The target is a DUF4176 domain-containing protein from Bacilli: MSEKLYPLGTVVYLKEGTEKLMIIGRGVVYQDQETNSEMFVDYMGCLYPSGINPNNTIFFNQENIDRVVFKGFVDEEEERFIEIYQNWEKSLSIPKKKID

The starting binder is a nanobody, numbered sequentially along its chain: EVQLVESGGGLVQPGGSLRLSCAASGFTINSFNAIHWVRRAPGKGEELVARISLFGGATYYADSVKGRFTISADISKNTAYLQMNSLRVEDTAVYYCARGPSIRTIFEEDNTIQHWGQGTLVTVSS

In silico complex, binder last:
Amino acid sequence: MSEKLYPLGTVVYLKEGTEKLMIIGRGVVYQDQETNSEMFVDYMGCLYPSGINPNNTIFFNQENIDRVVFKGFVDEEEERFIEIYQNWEKSLSIPKKKID
Amino acid sequence: EVQLVESGGGLVQPGGSLRLSCAASGFTINSFNAIHWVRRAPGKGEELVARISLFGGATYYADSVKGRFTISADISKNTAYLQMNSLRVEDTAVYYCARGPSIRTIFEEDNTIQHWGQGTLVTVSS
Repeated sequence: MSEKLYPLGTVVYLKEGTEKLMIIGRGVVYQDQETNSEMFVDYMGCLYPSGINPNNTIFFNQENIDRVVFKGFVDEEEERFIEIYQNWEKSLSIPKKKID
Repeated sequence: EVQLVESGGGLVQPGGSLRLSCAASGFTINSFNAIHWVRRAPGKGEELVARISLFGGATYYADSVKGRFTISADISKNTAYLQMNSLRVEDTAVYYCARGPSIRTIFEEDNTIQHWGQGTLVTVSS
């Protein structure tokens, strides 16, 4: 709750992951096959440095991040977005998917 | 321009099978699309029959068709399919293929269907 989302373009390692991922989407909603309903995750990432592969895009949450290698660009638009996102998250209209 | 063209409808006896095709043009069927089959029976509203999210391959089926219908996509042919087995009289409807995004952000309204085909008639009768 208290931690801010990392900006787009941030590069991370996940816990037990060996490859770098770049954050390319945040607050991502999708149809979950297990629950047969919409769920969301904090992040969508792609492999760094190769980029988007529609068949190899990775969902993960804040708690899955082991280490931040590079923090992305932040400006006033990013700061406003984070405020809006935090307010939405408090309402919790769509359940969050736990990623192991 | 985005187009979806359905084919494969027709007249079939109860217990029979049909395979509907949905040929896409103006966009590529890929992990950013979800393809839907929606049906409208005479005098009835729309029913989402099946959906395939090409992000991860998640599928949805209405309870009324579960176990009898199978949705799939052939990316190399830019075409989605609905295999309909064990057809019943109540499956009689116009079947529409439709496109929407497979993912969205939490700020977007749930606008899951953006483009529709013209429909193909399936009639199941003795």

Every structure and binding outcome here comes from prediction rather than measurement.

## Step 1

The Thr59Gln, Ile103Val and Arg104Tyr variant shows poorer predicted binding, so the start remains the working design. There, in the binder's CDR3 loop, Ile103 rests against target Val28 and Met44, while Arg104 forms a salt bridge with target Glu38. Shortening one and neutralizing the other may cost contact, but the variant cannot be placed reliably enough to tell.

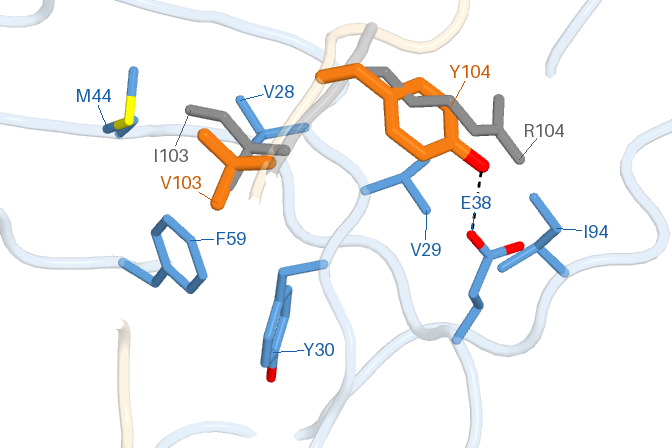
Arg104Tyr and Ile103Val, with old side chains gray, new ones orange, and target residues, including Val28, Glu38 and Met44, blue. Each close-up shows one of several predicted models, with close polar atoms joined by dashes; the text counts only contacts that most of the models share.

## Step 2

For Ala58Asn, Thr59His, Arg104Lys and Phe107Met, the prediction is a regression from the working design. Lysine keeps the positive charge, but methionine removes a ring that lay against the target's helical Phe81, Ile84 and Tyr85. That loss could matter, though the new contacts are uncertain.

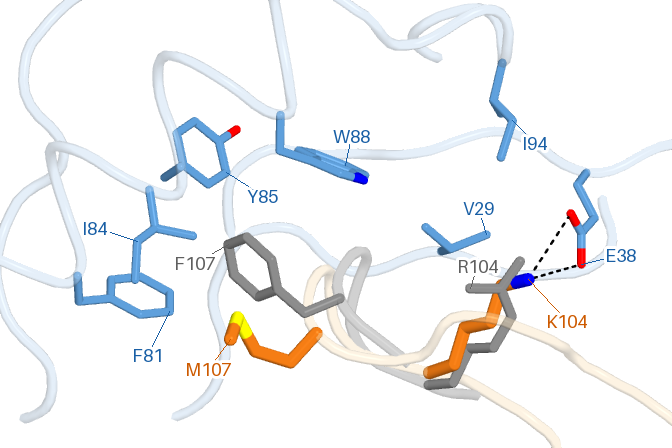
Arg104Lys and Phe107Met with target Glu38, Phe81, Ile84 and Tyr85.

## Step 3

If the binder takes on Phe55Ser, Ser102Phe and Ile106Val, its engagement is expected to be impaired. Phe55 in CDR2 meets target Phe59, and Ile106 nestles against target Val29, Tyr85 and Trp88. Smaller side chains would plausibly bury less of these hydrophobic surfaces, but no dependable structure confirms this.

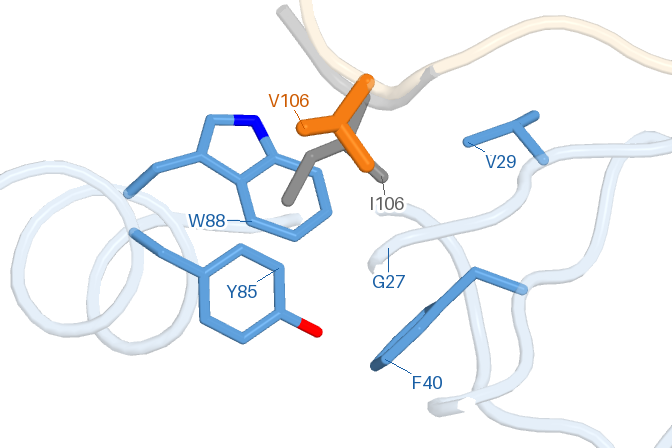
Ile106Val with target Val29, Tyr85 and Trp88.

## Step 4

Ser31Arg, Phe32His, Thr59Asn and Arg104Asn, placed in the working design, shift predicted binding very unfavorably. In CDR1, Ser31 hydrogen-bonds to the backbone of target Pro54, and Phe32 covers target Ile52 and Pro54. Arginine and histidine may suit this nonpolar loop poorly, although their placement is unresolved.

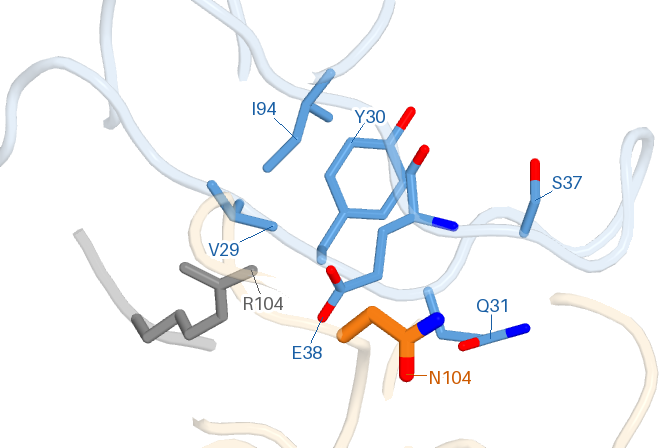
Arg104Asn, overlaid on the earlier pose, with target Val29 and Glu38.

## Step 5

The Ser31Tyr and Arg104Val variant shows essentially unchanged predicted binding and is not kept. Tyr31 still touches target Pro54, without the hydrogen bond. Val104 loses the salt bridge but retains backbone pairing with target Val29. The binder shifts, gaining CDR2 contacts and shedding some in CDR3, so the salt bridge appears replaceable, at least in this combination.

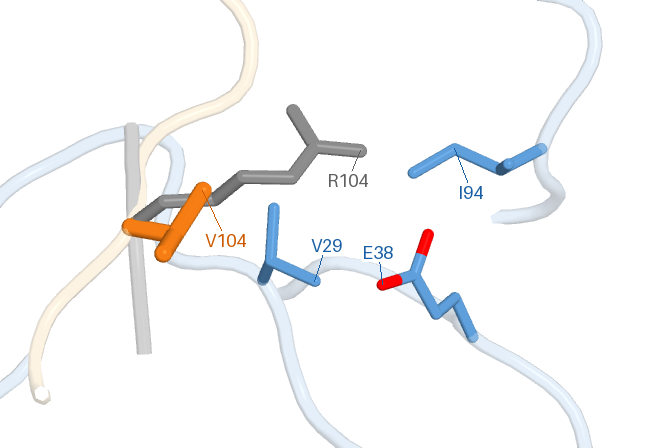
Arg104Val with target Val29, Glu38 and Ile94.

## Step 6

For Arg104Thr, Thr105Ile, Ile106Tyr and Phe107Trp, the computed result is a regression. This CDR3 stretch normally pairs with the backbone of target Gly27 and Val29. Larger rings might crowd that arrangement, but the modelled complex is too uncertain to show it.

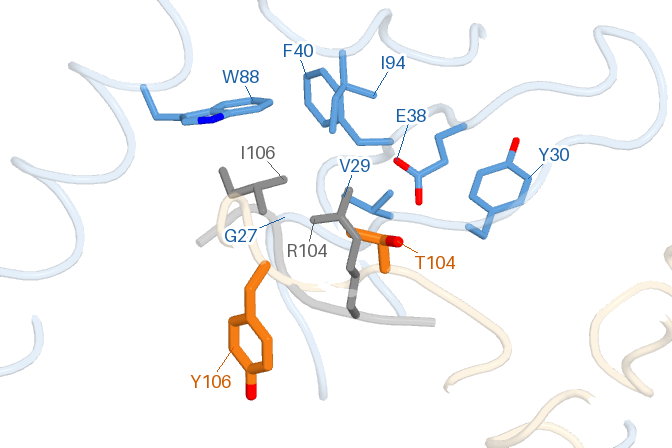
Ile106Tyr and Arg104Thr, overlaid on the earlier pose, with target Gly27, Val29, Glu38 and Trp88.

## Step 7

If the binder takes on Gly56Asn and Ile106Phe, its engagement is predicted to be enhanced, and both enter the working design. Gly56 had no lasting contact, whereas Asn56 hydrogen-bonds to the backbone of target Gln31 and, through its own backbone, to target Gln33. Binder Thr59 adds a backbone bond to Gln31.

Phe106 trades target Val29 for Phe81 and Ile84, while binder Phe107 loses some helix contact. The added hydrogen bonds seem the likelier benefit, but neither substitution is tested alone.

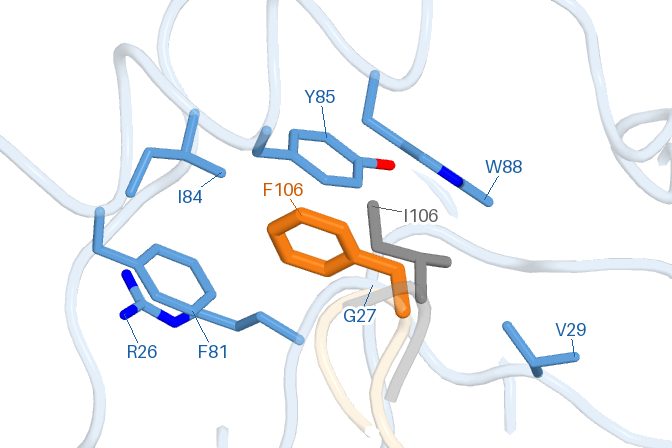
Ile106Phe with target Phe81, Ile84, Tyr85 and Trp88.

## Step 8

Phe32Tyr, Phe55Thr and Asn56Ile, placed in the working design, shift computed binding sharply for the worse. No trustworthy arrangement emerges, but isoleucine's side chain cannot reproduce asparagine's bond to target Gln31, and threonine offers target Phe59 less hydrophobic surface.

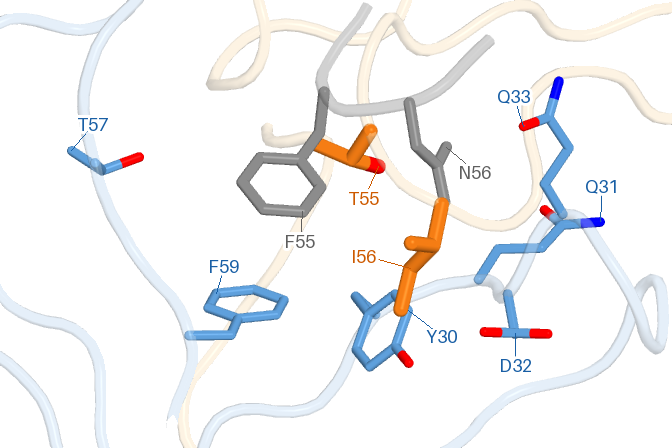
Asn56Ile and Phe55Thr, overlaid on the earlier pose, with target Gln31, Gln33 and Phe59.

## Step 9

The Phe55Tyr, Gly57Glu and Ser102Asp variant shows much poorer predicted binding. It adds a hydroxyl to the ring facing target Phe59, and charges where small residues grazed target Gln33, Val29 and Tyr30. Burying unpartnered polar groups is costly, a possible explanation that the uncertain structure cannot confirm.

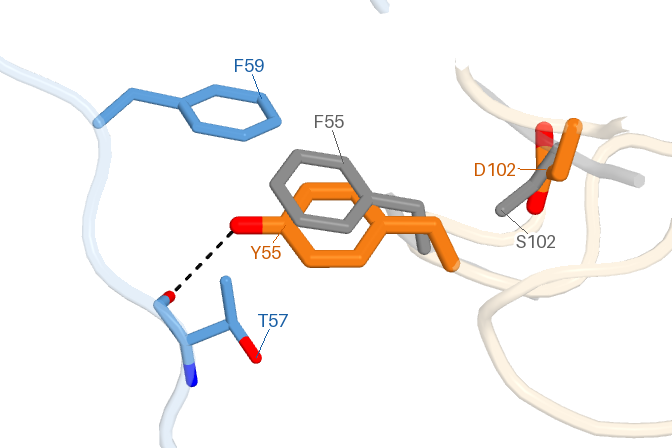
Phe55Tyr and Ser102Asp with target Thr57 and Phe59.

## Step 10

For Phe55Met and Ser102Leu, the prediction is a large regression, with no clear binding geometry. Methionine remains hydrophobic but may fit target Phe59 less well, or leucine may be too bulky where serine skimmed target Val29 and Tyr30.

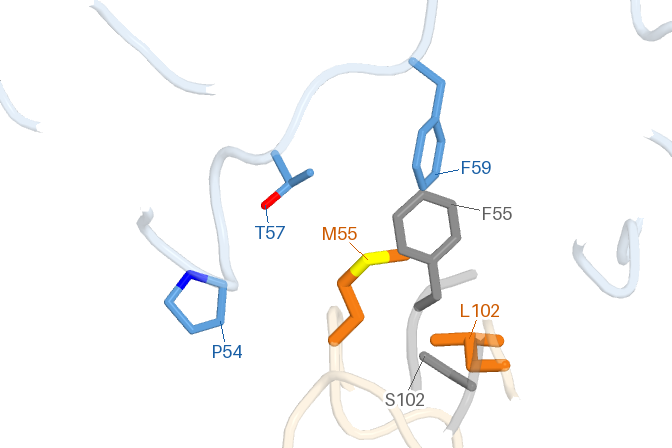
Phe55Met and Ser102Leu with target Pro54, Thr57 and Phe59.

## Step 11

If the binder takes on Ser31Gly, Phe55Leu and Phe106Ile, its engagement is expected to be enhanced, and all three are carried forward. Gly31 exchanges serine's bond to target Pro54 for a backbone bond to target Asn55. Leu55 reaches target Tyr30 and Thr57 as well as Phe59, suggesting that a branched side chain fits here better than a flat ring.

Position 106 returns to isoleucine, keeping target Tyr85 and Trp88 but losing its other contacts in this model. A ring there appears unnecessary.

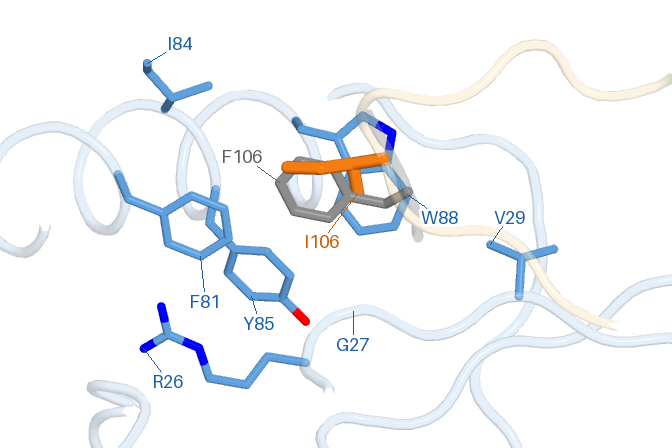
Phe106Ile with target Gly27, Phe81, Tyr85 and Trp88.

## Step 12

Gly31Ala, Phe32Leu, Asn56Glu and Ala58Glu, placed in the working design, shift predicted binding very unfavorably. Asn56 and Ala58 both sit against target Gln31 and Gln33. Glutamate cannot donate asparagine's hydrogen bond, and nearby target Asp32 might repel it. With the complex unresolved, the CDR1 substitutions could equally contribute.

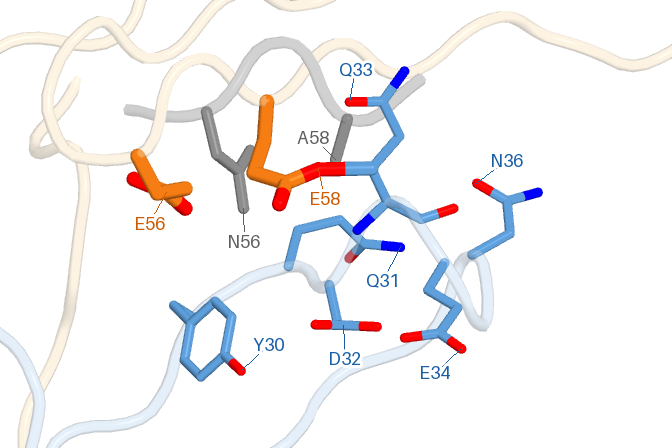
Ala58Glu and Asn56Glu with target Gln31, Asp32, Gln33 and Glu34.

## Step 13

The Asn56His, Thr59Leu, Ile103Tyr and Phe107Tyr variant shows far poorer computed binding. Tyr103 retains target Val28 and Met44, and Tyr107 stays on the helix. However, His56 and Leu59 lose their predecessors' hydrogen bonds to the target's Gln31–Gln33 stretch. Binder Gly31, Arg51 and Leu55 also let go of target Asn55, Gln31 and Tyr30, respectively. The surviving hydrophobic contact apparently cannot compensate.

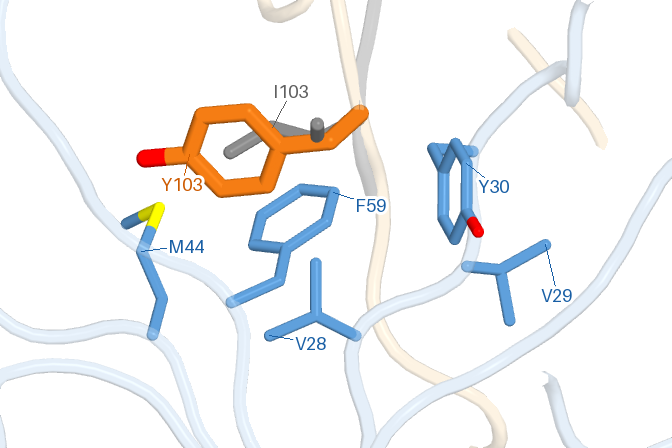
Ile103Tyr with target Val28, Met44 and Phe59.

## Step 14

For Ile29Phe, Ser102Ala, Asp110Pro and Gln114Asp, the prediction is an improvement, and all four join the working design. Asp110 sat near the similarly negative target Glu38, so neutral proline plausibly relieves repulsion. Ala102 only brushes the target, as serine did, and binder positions 29 and 114 make no persistent contact, leaving their contributions unexplained. Elsewhere, binder Thr59 gains a backbone bond to target Asn36, and Ile103 swaps target Val28 for Phe59.

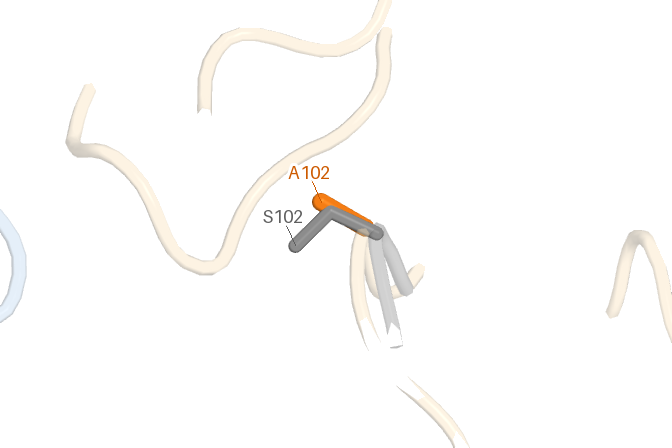
Ser102Ala, with no target residue near enough to be drawn.

## Step 15

If the binder takes on Asn30Tyr, Gly57Leu and Pro110His, its engagement is predicted to be severely impaired. Tyr30 touches target Pro54 as asparagine did, and the other two positions lose only glancing contacts. Yet binder Gly31, Arg51 and Leu55 lose the same partners as in step 13, suggesting that added bulk disturbs the loops indirectly.

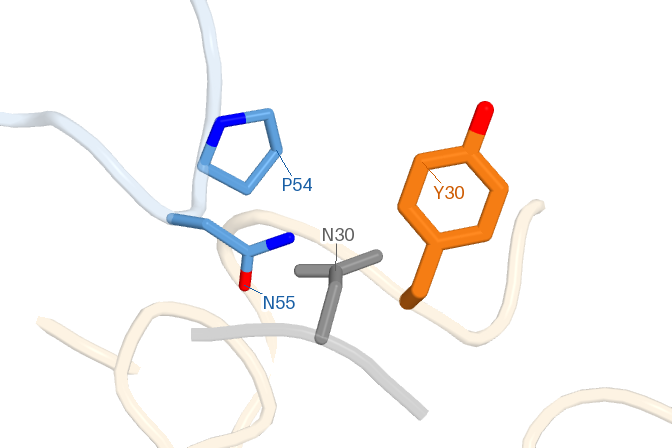
Asn30Tyr with target Pro54 and Asn55.

## Step 16

Gly57Ser and Thr59Val, placed in the working design, leave predicted binding about where it was and are not adopted. Ser57 skims target Gln33 as glycine did. Val59 loses the backbone bond to target Asn36 but keeps the one to Gln31, so threonine's hydroxyl seems dispensable.

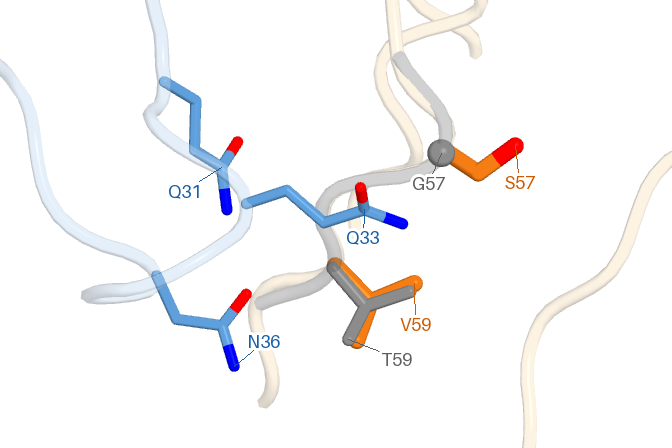
Thr59Val and Gly57Ser with target Gln31, Gln33 and Asn36.

## What the predictions favor

The best design comes from step 14 and is predicted to bind far better than the start, with a confidently modelled interface. It carries Ile29Phe, Ser31Gly, Phe55Leu, Gly56Asn, Ser102Ala, Asp110Pro and Gln114Asp: EVQLVESGGGLVQPGGSLRLSCAASGFTFNGFNAIHWVRRAPGKGEELVARISLLNGATYYADSVKGRFTISADISKNTAYLQMNSLRVEDTAVYYCARGPAIRTIFEEPNTIDHWGQGTLVTVSS

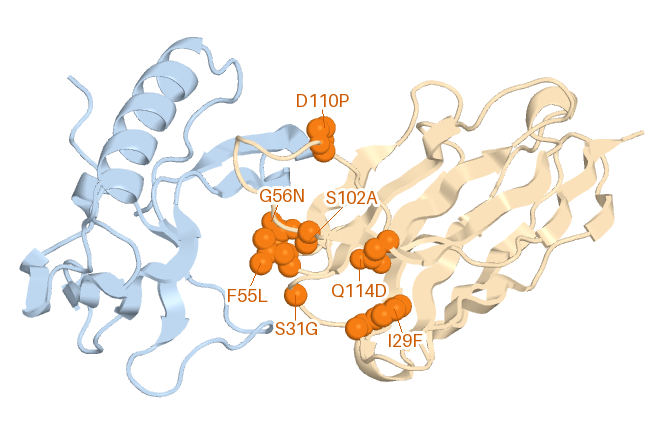
The final complex, with the target pale blue, the binder pale orange, and side chains that differ from the start as orange spheres.

Because substitutions always come in groups, preferences at single positions are inferences. In CDR3, the predictions favor backbone pairing from binder positions 104 and 106 to target Val29 and Gly27, flanked by hydrophobic side chains: Ile103 against target Met44 and Phe59, and Ile106 and Phe107 against the helix bearing Tyr85 and Trp88. Arg104 complements target Glu38, although its charge appears optional.

In CDR2, they favor branched, nonpolar Leu55 among target Tyr30, Thr57 and Phe59, with Arg51, Asn56 and the backbone of residue 59 hydrogen-bonding around target Gln31. In CDR1, they favor small Gly31 beside target Asn55 and aromatic Phe32 over target Ile52 and Pro54.

They argue against negative charge near target Glu38, polar residues at binder position 55, replacing Asn56, and bulky or acidic side chains at binder positions 57 and 102.